A surface that mixes exposed hydrocarbon with charged and hydrogen-bonding groups makes competing demands on a binder, which must cover the nonpolar parts while compensating any polar group that it takes out of water. The C-terminal subunit of transketolase from the uncultured marine thaumarchaeote KM3_46_G10 offered such a site, built largely from loops in which aromatic rings lay among acidic side chains. The designs here were helical minibinders of 69 residues. All structures and outcomes were predicted by modelling, and none was checked by experiment.

The target sequence was: MARSKVPTVYSDSQEFEIGKGITLRDGNDCTIAATGITVKMALDAAEKLQQDGISCRVIDCFTIKPIDKDILEKSARETGGIVTCEEHNIMGGFGSAVAEVVSESYPVPIRRIGAQDKFGESARDNEIPQLLEKHGITSINIEKTVKDIRSKQ

The starting binder was: SRERREQLSDLGYPLYRQALVLPEARRVFSRAIFRLAERNGFDVSEFSADMPFPEATELARRFNRFLFQ

Predicted starting complex, target first:
Amino acid sequence: MARSKVPTVYSDSQEFEIGKGITLRDGNDCTIAATGITVKMALDAAEKLQQDGISCRVIDCFTIKPIDKDILEKSARETGGIVTCEEHNIMGGFGSAVAEVVSESYPVPIRRIGAQDKFGESARDNEIPQLLEKHGITSINIEKTVKDIRSKQ
Amino acid sequence: SRERREQLSDLGYPLYRQALVLPEARRVFSRAIFRLAERNGFDVSEFSADMPFPEATELARRFNRFLFQ
């Protein structure tokens, strides 16, 4: 269908609710939990992983506080591993919130992708591609991280 | 409380970041913020669901402050 001319993350009818995540792609081999600009990267990684026979769930957690505990527990239970991705510092960020929820509900291996712990680093810098690559916030690294988390099962 | 306000100050921020780097996501951001604010008791009469991105950003800022008055 020619409607895929511009890759969009959401349909025009997508509804958003505070504290509710969105499952953008189903799969049972691993969960990629993403937020912000990393959601598109997660979808791209999942597409590539599917070509290798790895079916990843992609959930978009656009509300980090409050976080959707139900979607995280369900995804952990059904996929057995979670890779989180964010552009923020992983210390005290989205990945930490995910780890807190999952560790108390249905513990599974978790790997966090995001900025390293550096004081004063701004997410508003216009050098976005270089900073993202420097911190490994890339579709390719999501792919490698999913494969790594699965190899340790 | 201040802790509650900080938690909600991130409301919409992930969608905002998408819209900054993906212009095709700006209509979704504007509609999402408008409907989130409307559904949660904020007066949106000064705004519209198809508002330009700068206005949507302003609504998001005001809505976050409203939630934690």
């Amino acid at each position: 269908m020619a409607r895929s001319k511009v890759p969009t993350v959401y349909s025009d009818s997508q509804e958003f609710e505070i504290g509710k995540g969105i499952t953008l792609r189903d799969g049972n081999d691993c969960t990629i939990a993403a937020t912000g600009i990393t959601v598109k990267m997660a979808l791209d990684a999942a597409e590539k992983l599917q070509q290798d026979g790895i079916s990843c769930r992609v959930i978009d957690c656009f509300t980090i506080k409050p976080i959707d505990k139900d979607i995280l527990e369900k995804s952990a239970r059904e996929t057995g591993g979670i890779v989180t991705c964010e552009e923020h510092n992983i210390m005290g960020g989205f990945g930490s919130a995910v780890a807190e929820v999952v560790s108390e509900s249905y513990p599974v291996p978790i790997r966090r992708i995001g900025a390293q712990d550096k004081f004063g680093e701004s997410a508003r810098d216009n050098e976005i591609p270089q900073l993202l690559e420097k911190h490994g916030i890339t579709s390719i690294n999501i792919e490698k991280t999913v494969k790594d988390i699965r190899s340790k099962q | 409380s201040r802790e509650r306000r900080e938690q909600l100050s991130d409301l919409g921020y992930p969608l905002y970041r998408q819209a900054l780097v993906l212009p095709e996501a700006r209509r979704v951001f504007s509609r999402a913020i408008f409907r989130l604010a409307e559904r949660n008791g904020f007066d949106v009469s000064e705004f519209s669901a198809d508002m330009p991105f700068p206005e949507a950003t302003e609504l998001a800022r005001r809505f976050n402050r409203f939630l934690f008055q």

In the starting model, the binder's first helix laid Pro14 and Leu15 against the target's Phe62, paired Arg17 with the target's Glu87, and hydrogen-bonded through Gln18 to the target's Tyr10. The second helix placed Val28, Ala32 and Leu36 along the target's Phe16, while its Arg27 and Arg39 formed salt bridges with the target's Asp12 and Glu15. Each mutant was made from, and compared with, the best design up to that point, called the template. Edits always refer to binder positions.

With S30P+P52S, the modelled interface improved. Neither position 30, in the second helix, nor position 52, in a loop, held a steady contact with the target before or after. Elsewhere, the binder's Arg17 gained packing against the target's Gly36 and Ile37, and Val21 reached the target's Lys40, although Gln18 lost its packing with the target's Tyr10. Proline restricts the backbone, so the edits may have acted through the binder's shape, but their contributions could not be separated. This mutant became the template.

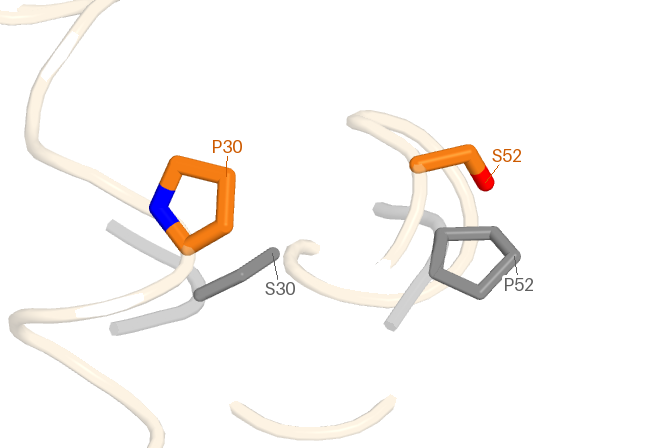
The S30P+P52S edits, with old side chains in gray and new ones in orange; target residues, blue in the close-ups, are too distant to appear here. Dashes in these pictures mark polar contacts in a single prediction; the description keeps to bonds found in a majority of the models.

A32V caused the modelled interface to deteriorate. Valine, like alanine, rested on the target's Phe16, but the binder's Val28 lost contact with that ring and with the target's Tyr10, and Arg39 lost its hydrogen bond to the Phe16 backbone. A new contact between the binder's Leu67 and the target's Ile18 did not compensate. The branched side chain probably held the second helix away from the surface.

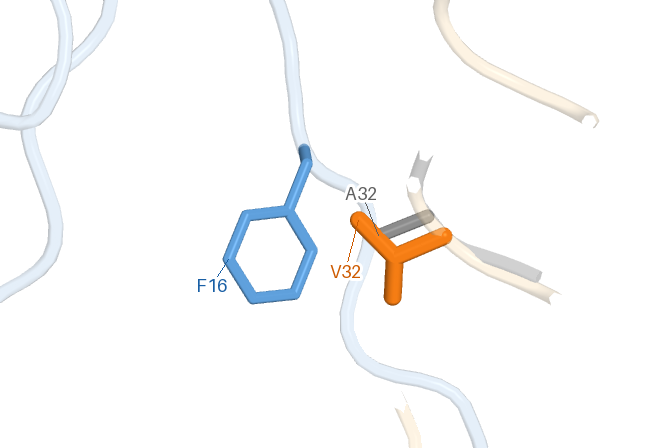
A32V beside the target's Phe16.

L36Y brought a severe deterioration, and the binder could no longer be placed reliably. Leucine, further along the second helix, had lain against the target's Phe16 and Glu17. A rigid ring tipped with a hydroxyl may have been too large for that space.

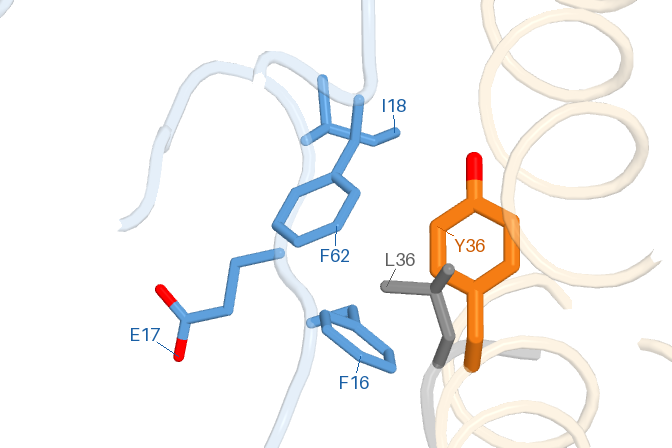
L36Y with the target's Phe16, Glu17, Ile18 and Phe62.

The modelled interface also deteriorated sharply with N40D, which left the binding geometry uncertain. Asn40, in the second helix, had only grazed the target's Ile18, so lost contact explained little. Aspartate has almost the same shape, and its negative charge was possibly unwelcome near the target's acidic loop.

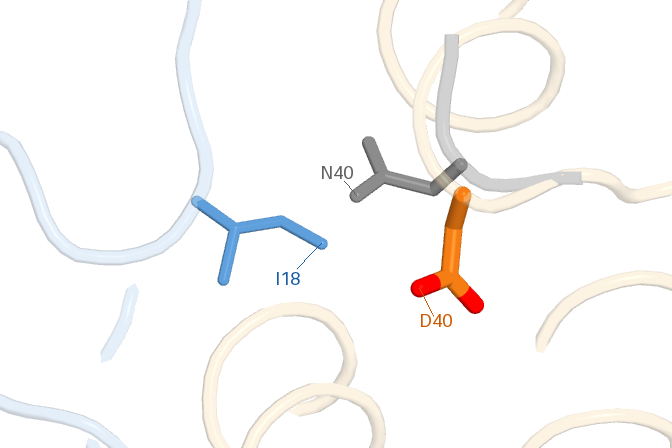
N40D, laid onto the earlier design's pose, near the target's Ile18.

R5H+R17F made the modelled interface deteriorate and shifted the binder. Position 5 had no lasting target contact in either form. Arg17 had lain across the target's Gly36 and Ile37 and formed a salt bridge with Glu87, whereas phenylalanine merely brushed Ile37. The binder's Leu22 also left the target's Leu43. The lost ion pair was a plausible cause, though the edits were not separated.

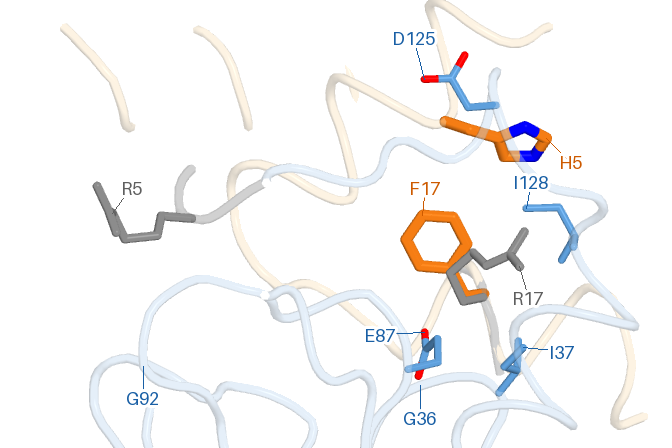
R5H+R17F, with target residues including Gly36, Ile37 and Glu87.

For A32N+R39E, the deterioration was large, and no dependable arrangement of the complex emerged. The binder's Ala32 had touched the target's Phe16, while Arg39 had paired with the target's Glu15 and hydrogen-bonded to the Phe16 backbone. One edit put a larger, polar group at a nonpolar contact, and the other brought like charges together. Either could have been responsible.

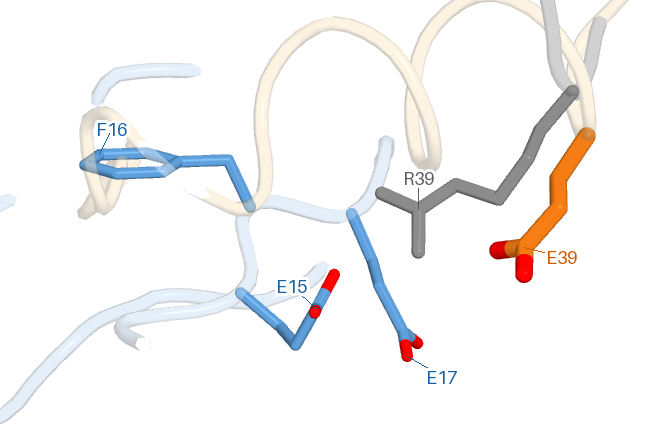
R39E, laid onto the earlier design's pose, with the target's Glu15, Phe16 and Glu17.

The modelled interface deteriorated with R17M+L67I. Methionine kept the contact with the target's Gly36 but lost arginine's hold on Ile37 and Glu87, consistent with a flexible chain being unable to stand in for a charged group. Position 67, in the third helix, made no persistent target contact as either residue, although an indirect effect remained possible.

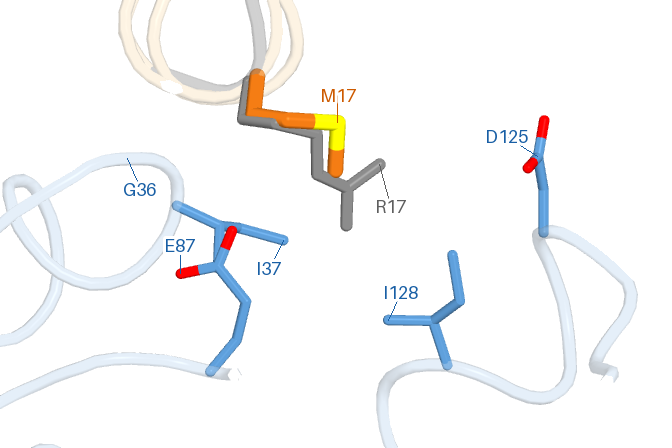
R17M near target residues including Gly36, Ile37 and Glu87.

V21E produced a marked deterioration and displaced the binder. Valine, in the first helix, had nestled against the target's Ile37 and Lys40; glutamate retained only Ile37 and formed no salt bridge with the lysine. Despite new contacts from the binder's Leu15 and Gln18, its Leu22 and Glu24 lost the target's Leu43 and Val9, respectively. Lys40 had apparently served valine as a hydrocarbon surface, a reminder that a nearby charge does not guarantee an ion pair.

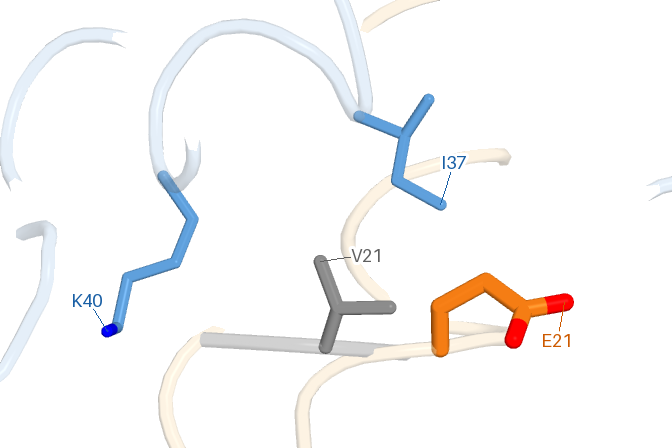
V21E beside the target's Ile37 and Lys40.

R17L alone was enough for the modelled interface to deteriorate steeply. Leucine touched the target's Gly36 but gave up both Ile37 and the salt bridge to Glu87. With no accompanying edit, this result pointed directly to the value of arginine, presumably for its reach and charge. The contacts did not explain why leucine fared worse than the mutant containing methionine.

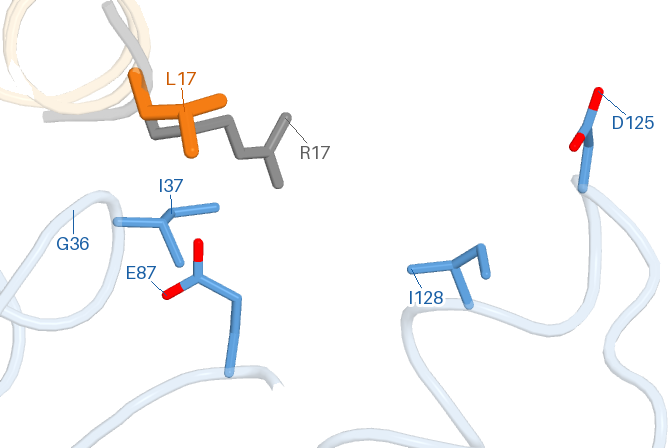
R17L with the target's Gly36, Ile37 and Glu87 among the residues drawn.

R17K+R27W led to a large deterioration, with no convincing placement of the binder. Lysine preserved the charge that had met the target's Glu87, but lacks arginine's broad, flat hydrogen-bonding group. Tryptophan added bulk to the second helix, where Arg27 lay only lightly against the target's Tyr10 in this template. Whether lysine alone would have served was left open.

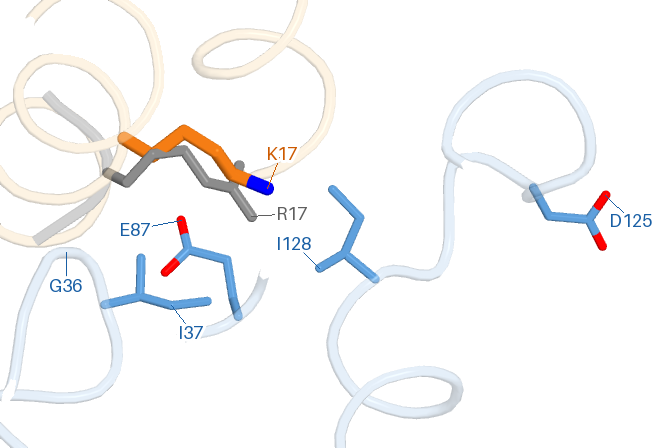
R17K facing target residues that include Gly36, Ile37 and Glu87.

With Q18N, the modelled interface improved greatly. In the first helix, glutamine had hydrogen-bonded to the target's Tyr10 and Asp60 and touched Gly36. Asparagine, one methylene shorter, gave up the Asp60 bond, kept Tyr10 and Gly36, and added packing against the target's Val39. The shorter amide seemingly fitted the space more closely, and that fit appeared to matter more than the extra hydrogen bond. The mutant became the new template.

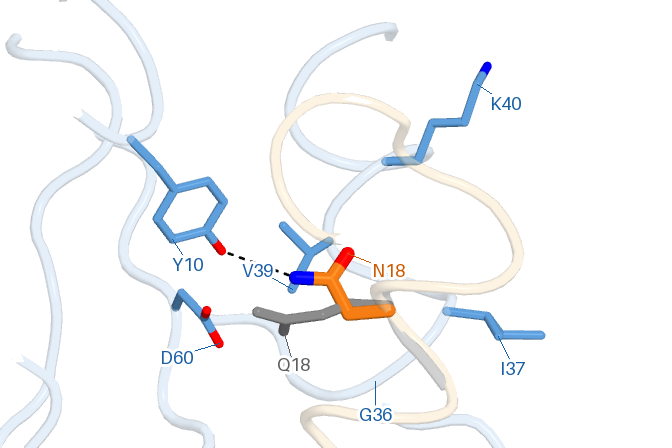
Q18N among the target's Tyr10, Gly36, Ile37, Val39, Lys40 and Asp60.

A25D made the modelled interface deteriorate badly, leaving the binder without a well-defined position. Ala25, early in the second helix, had set its methyl group against the target's Tyr10. A carboxylate there would probably have crowded the ring and shed water with little in return.

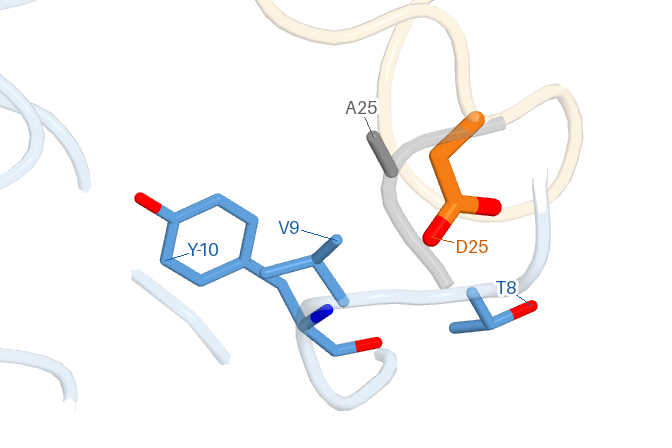
A25D next to the target's Thr8, Val9 and Tyr10.

A large deterioration followed E24M, and the binder docked in a different way. Glutamate, in the second helix, had rested against the target's Val9, whereas methionine lay on the target's Phe16 and Phe62. The new hydrophobic side chain may have favored a competing arrangement, so its contacts could not be read as additions to the old interface.

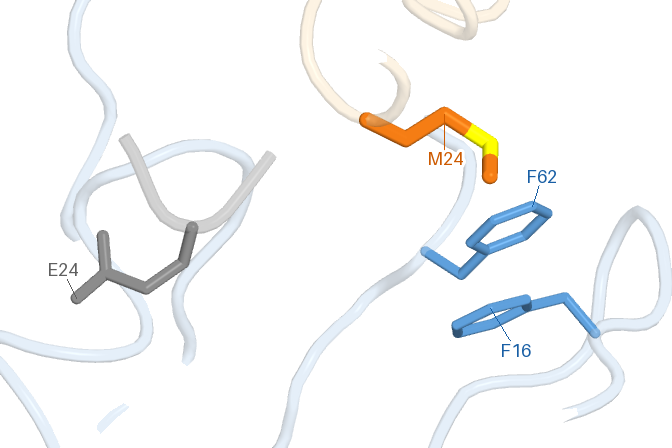
E24M with the target's Phe16 and Phe62, the old binder laid onto the new pose.

Under F63I, the modelled interface deteriorated heavily and the docking became unreliable. Phe63, in the third helix, had made no steady contact with the target, so the contacts offered no explanation. The ring may have supported the binder's own fold.

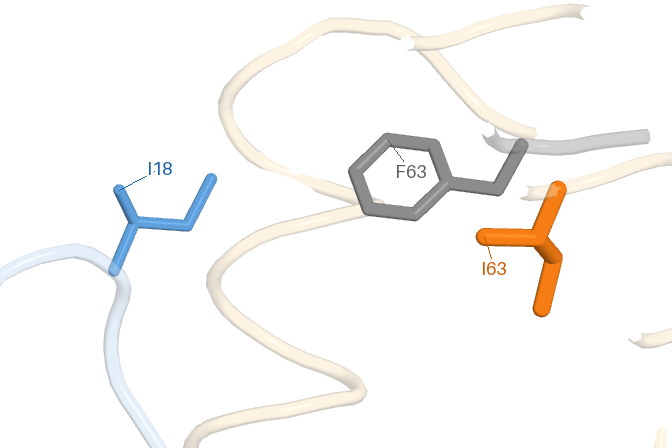
F63I, laid onto the earlier design's pose, with the target's Ile18.

R31Y likewise gave a severe deterioration, and the model settled on no trustworthy complex. In the template, Arg31 of the second helix made only glancing contact with the target's Asp12. It nevertheless faced an acidic loop, which a flexible cation probably suited better than a neutral ring.

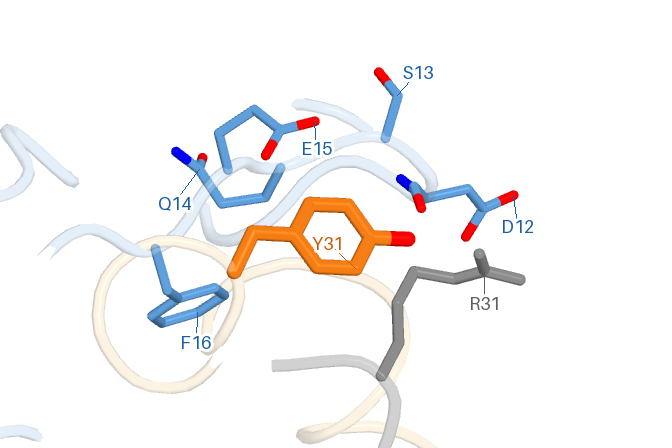
R31Y, laid onto the earlier design's pose, along the target's loop from Asp12 to Phe16.

The modelled interface deteriorated greatly with E24V. Valine kept glutamate's contact with the target's Val9 and added Tyr10, while the binder's Asn18 gained a hydrogen bond to the target's Asp60. However, the binder's Arg27 lost its bond to the Tyr10 backbone, and Val28 lost its packing against that residue. Together with the methionine result, this suggested that position 24 was better left polar.

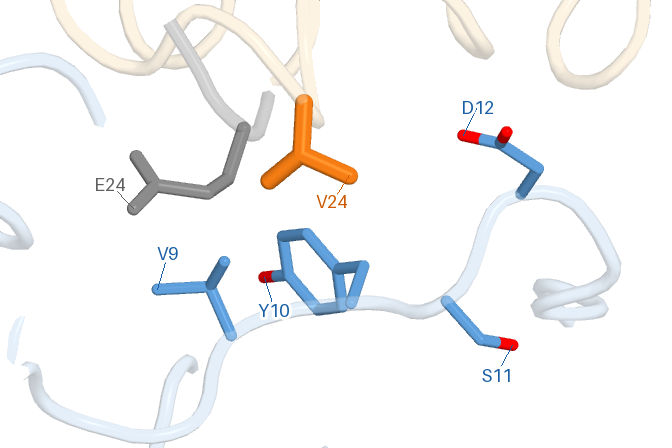
E24V beside the target's Val9, Tyr10, Ser11 and Asp12.

P14R improved the modelled interface. Arginine retained proline's contact with the target's Phe62 and extended to Ile64, without forming a salt bridge. The binder's Gln7 now lay against the target's Lys65 and Pro66 and hydrogen-bonded to the Lys65 backbone. In exchange, the binder's Tyr13 left the target's His88, and Leu36 left the target's Phe16 and Glu17. A longer side chain, and perhaps a more regular first helix without proline, may have reseated the binder. This mutant took over as the template.

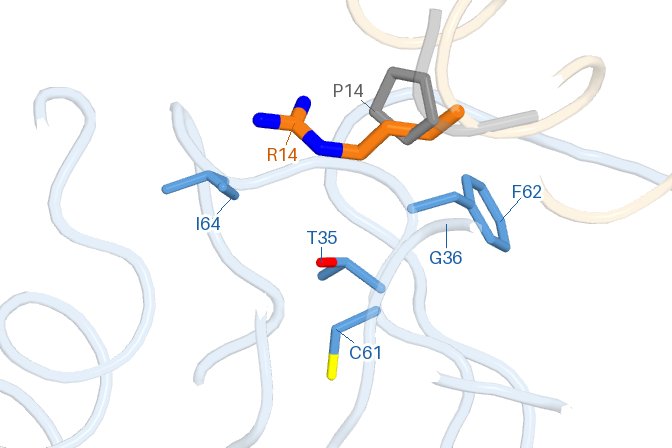
P14R with the target's Thr35, Gly36, Cys61, Phe62 and Ile64.

With L15W+R27V, the modelled interface deteriorated drastically, and the binder's location became doubtful. Leu15 had lain against the target's Phe16, where an indole may have been too bulky. Arg27 now had both a hydrogen bond to the backbone of the target's Tyr10 and a salt bridge to Asp12, neither of which a valine side chain could supply. The loss could not be assigned to one edit.

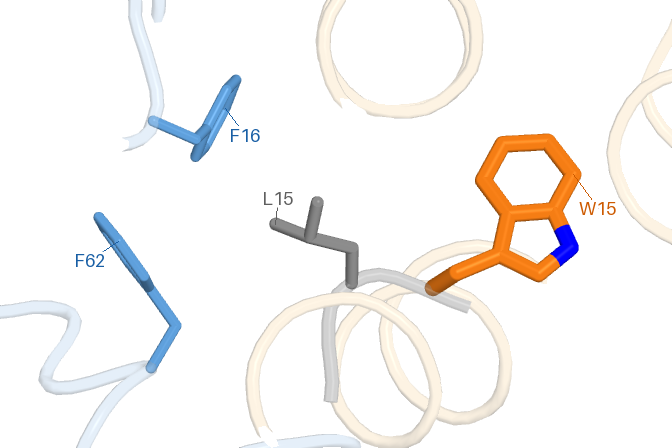
L15W, laid onto the earlier design's pose, beside the target's Phe16 and Phe62.

N18I+R35K resulted in a pronounced deterioration. Isoleucine kept the target's Val39 but lost Gly36 and the hydrogen bond to Tyr10, while lysine at position 35 preserved arginine's salt bridge to the target's Glu15. The binder's Leu11 and Arg14 gained contacts, but Leu22 left the target's Lys40, and Arg31 lost its bonds to the target's Glu15 and Ser13 backbone. Removal of the amide was the likelier cause, though it was not isolated.

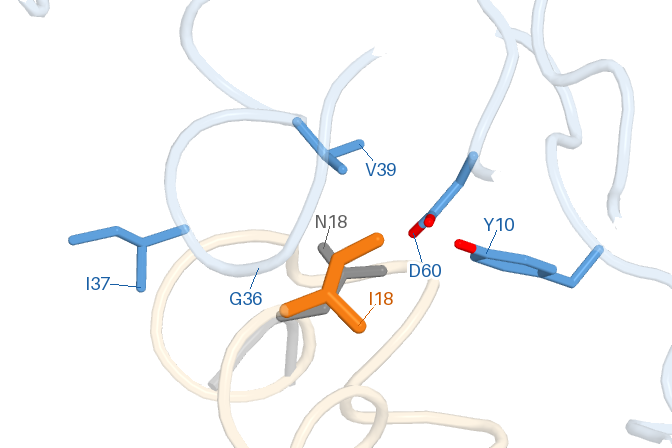
N18I among the target's Tyr10, Gly36, Ile37, Val39 and Asp60.

The best design overall carried P14R+Q18N+S30P+P52S. Its interface was modelled with confidence and was greatly improved over the start.

Its sequence was: SRERREQLSDLGYRLYRNALVLPEARRVFPRAIFRLAERNGFDVSEFSADMSFPEATELARRFNRFLFQ

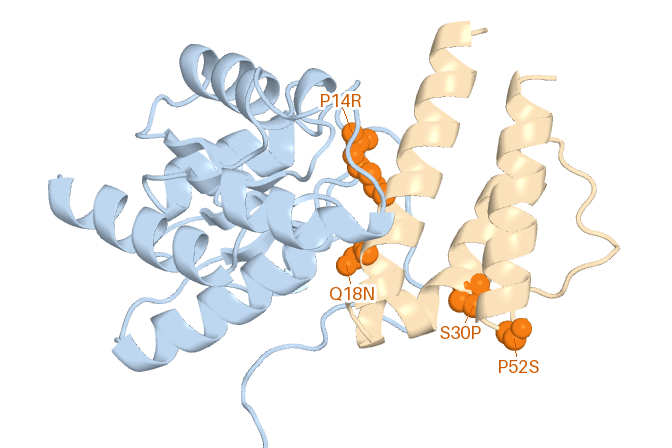
The final complex, with the target in pale blue, the binder in pale orange, and side chains that differ from the start as orange spheres.

The predictions favored a first helix that combined close packing with well-placed polar groups. At binder position 18 they preferred the short amide of asparagine, bonded to the target's Tyr10 and fitted against Gly36 and Val39. They favored arginine at 17, spanning the target's Gly36 and Ile37 to reach Glu87, and at 14, lying along the target's Phe62 and Ile64. The binder's Val21 and Leu22 supplied nonpolar cover for the target's Ile37, Lys40 and Leu43, while Leu11 and Leu15 met the target's Phe16.

On the second helix, the models favored alanine at 25 and 32, on either side of Val28, against the target's Tyr10 and Phe16, and glutamate over hydrophobic residues at 24. The binder's Arg27 paired with the target's Asp12, and Arg31, Arg35 and Arg39 gathered around the target's Glu15. Away from the contact surface, the predictions supported keeping Phe63 and the Pro30 and Ser52 pair. They argued against extra bulk at 32 or 36, carboxylates at 21, 25 or 40, and replacing the arginines at 17 or 31 with uncharged side chains.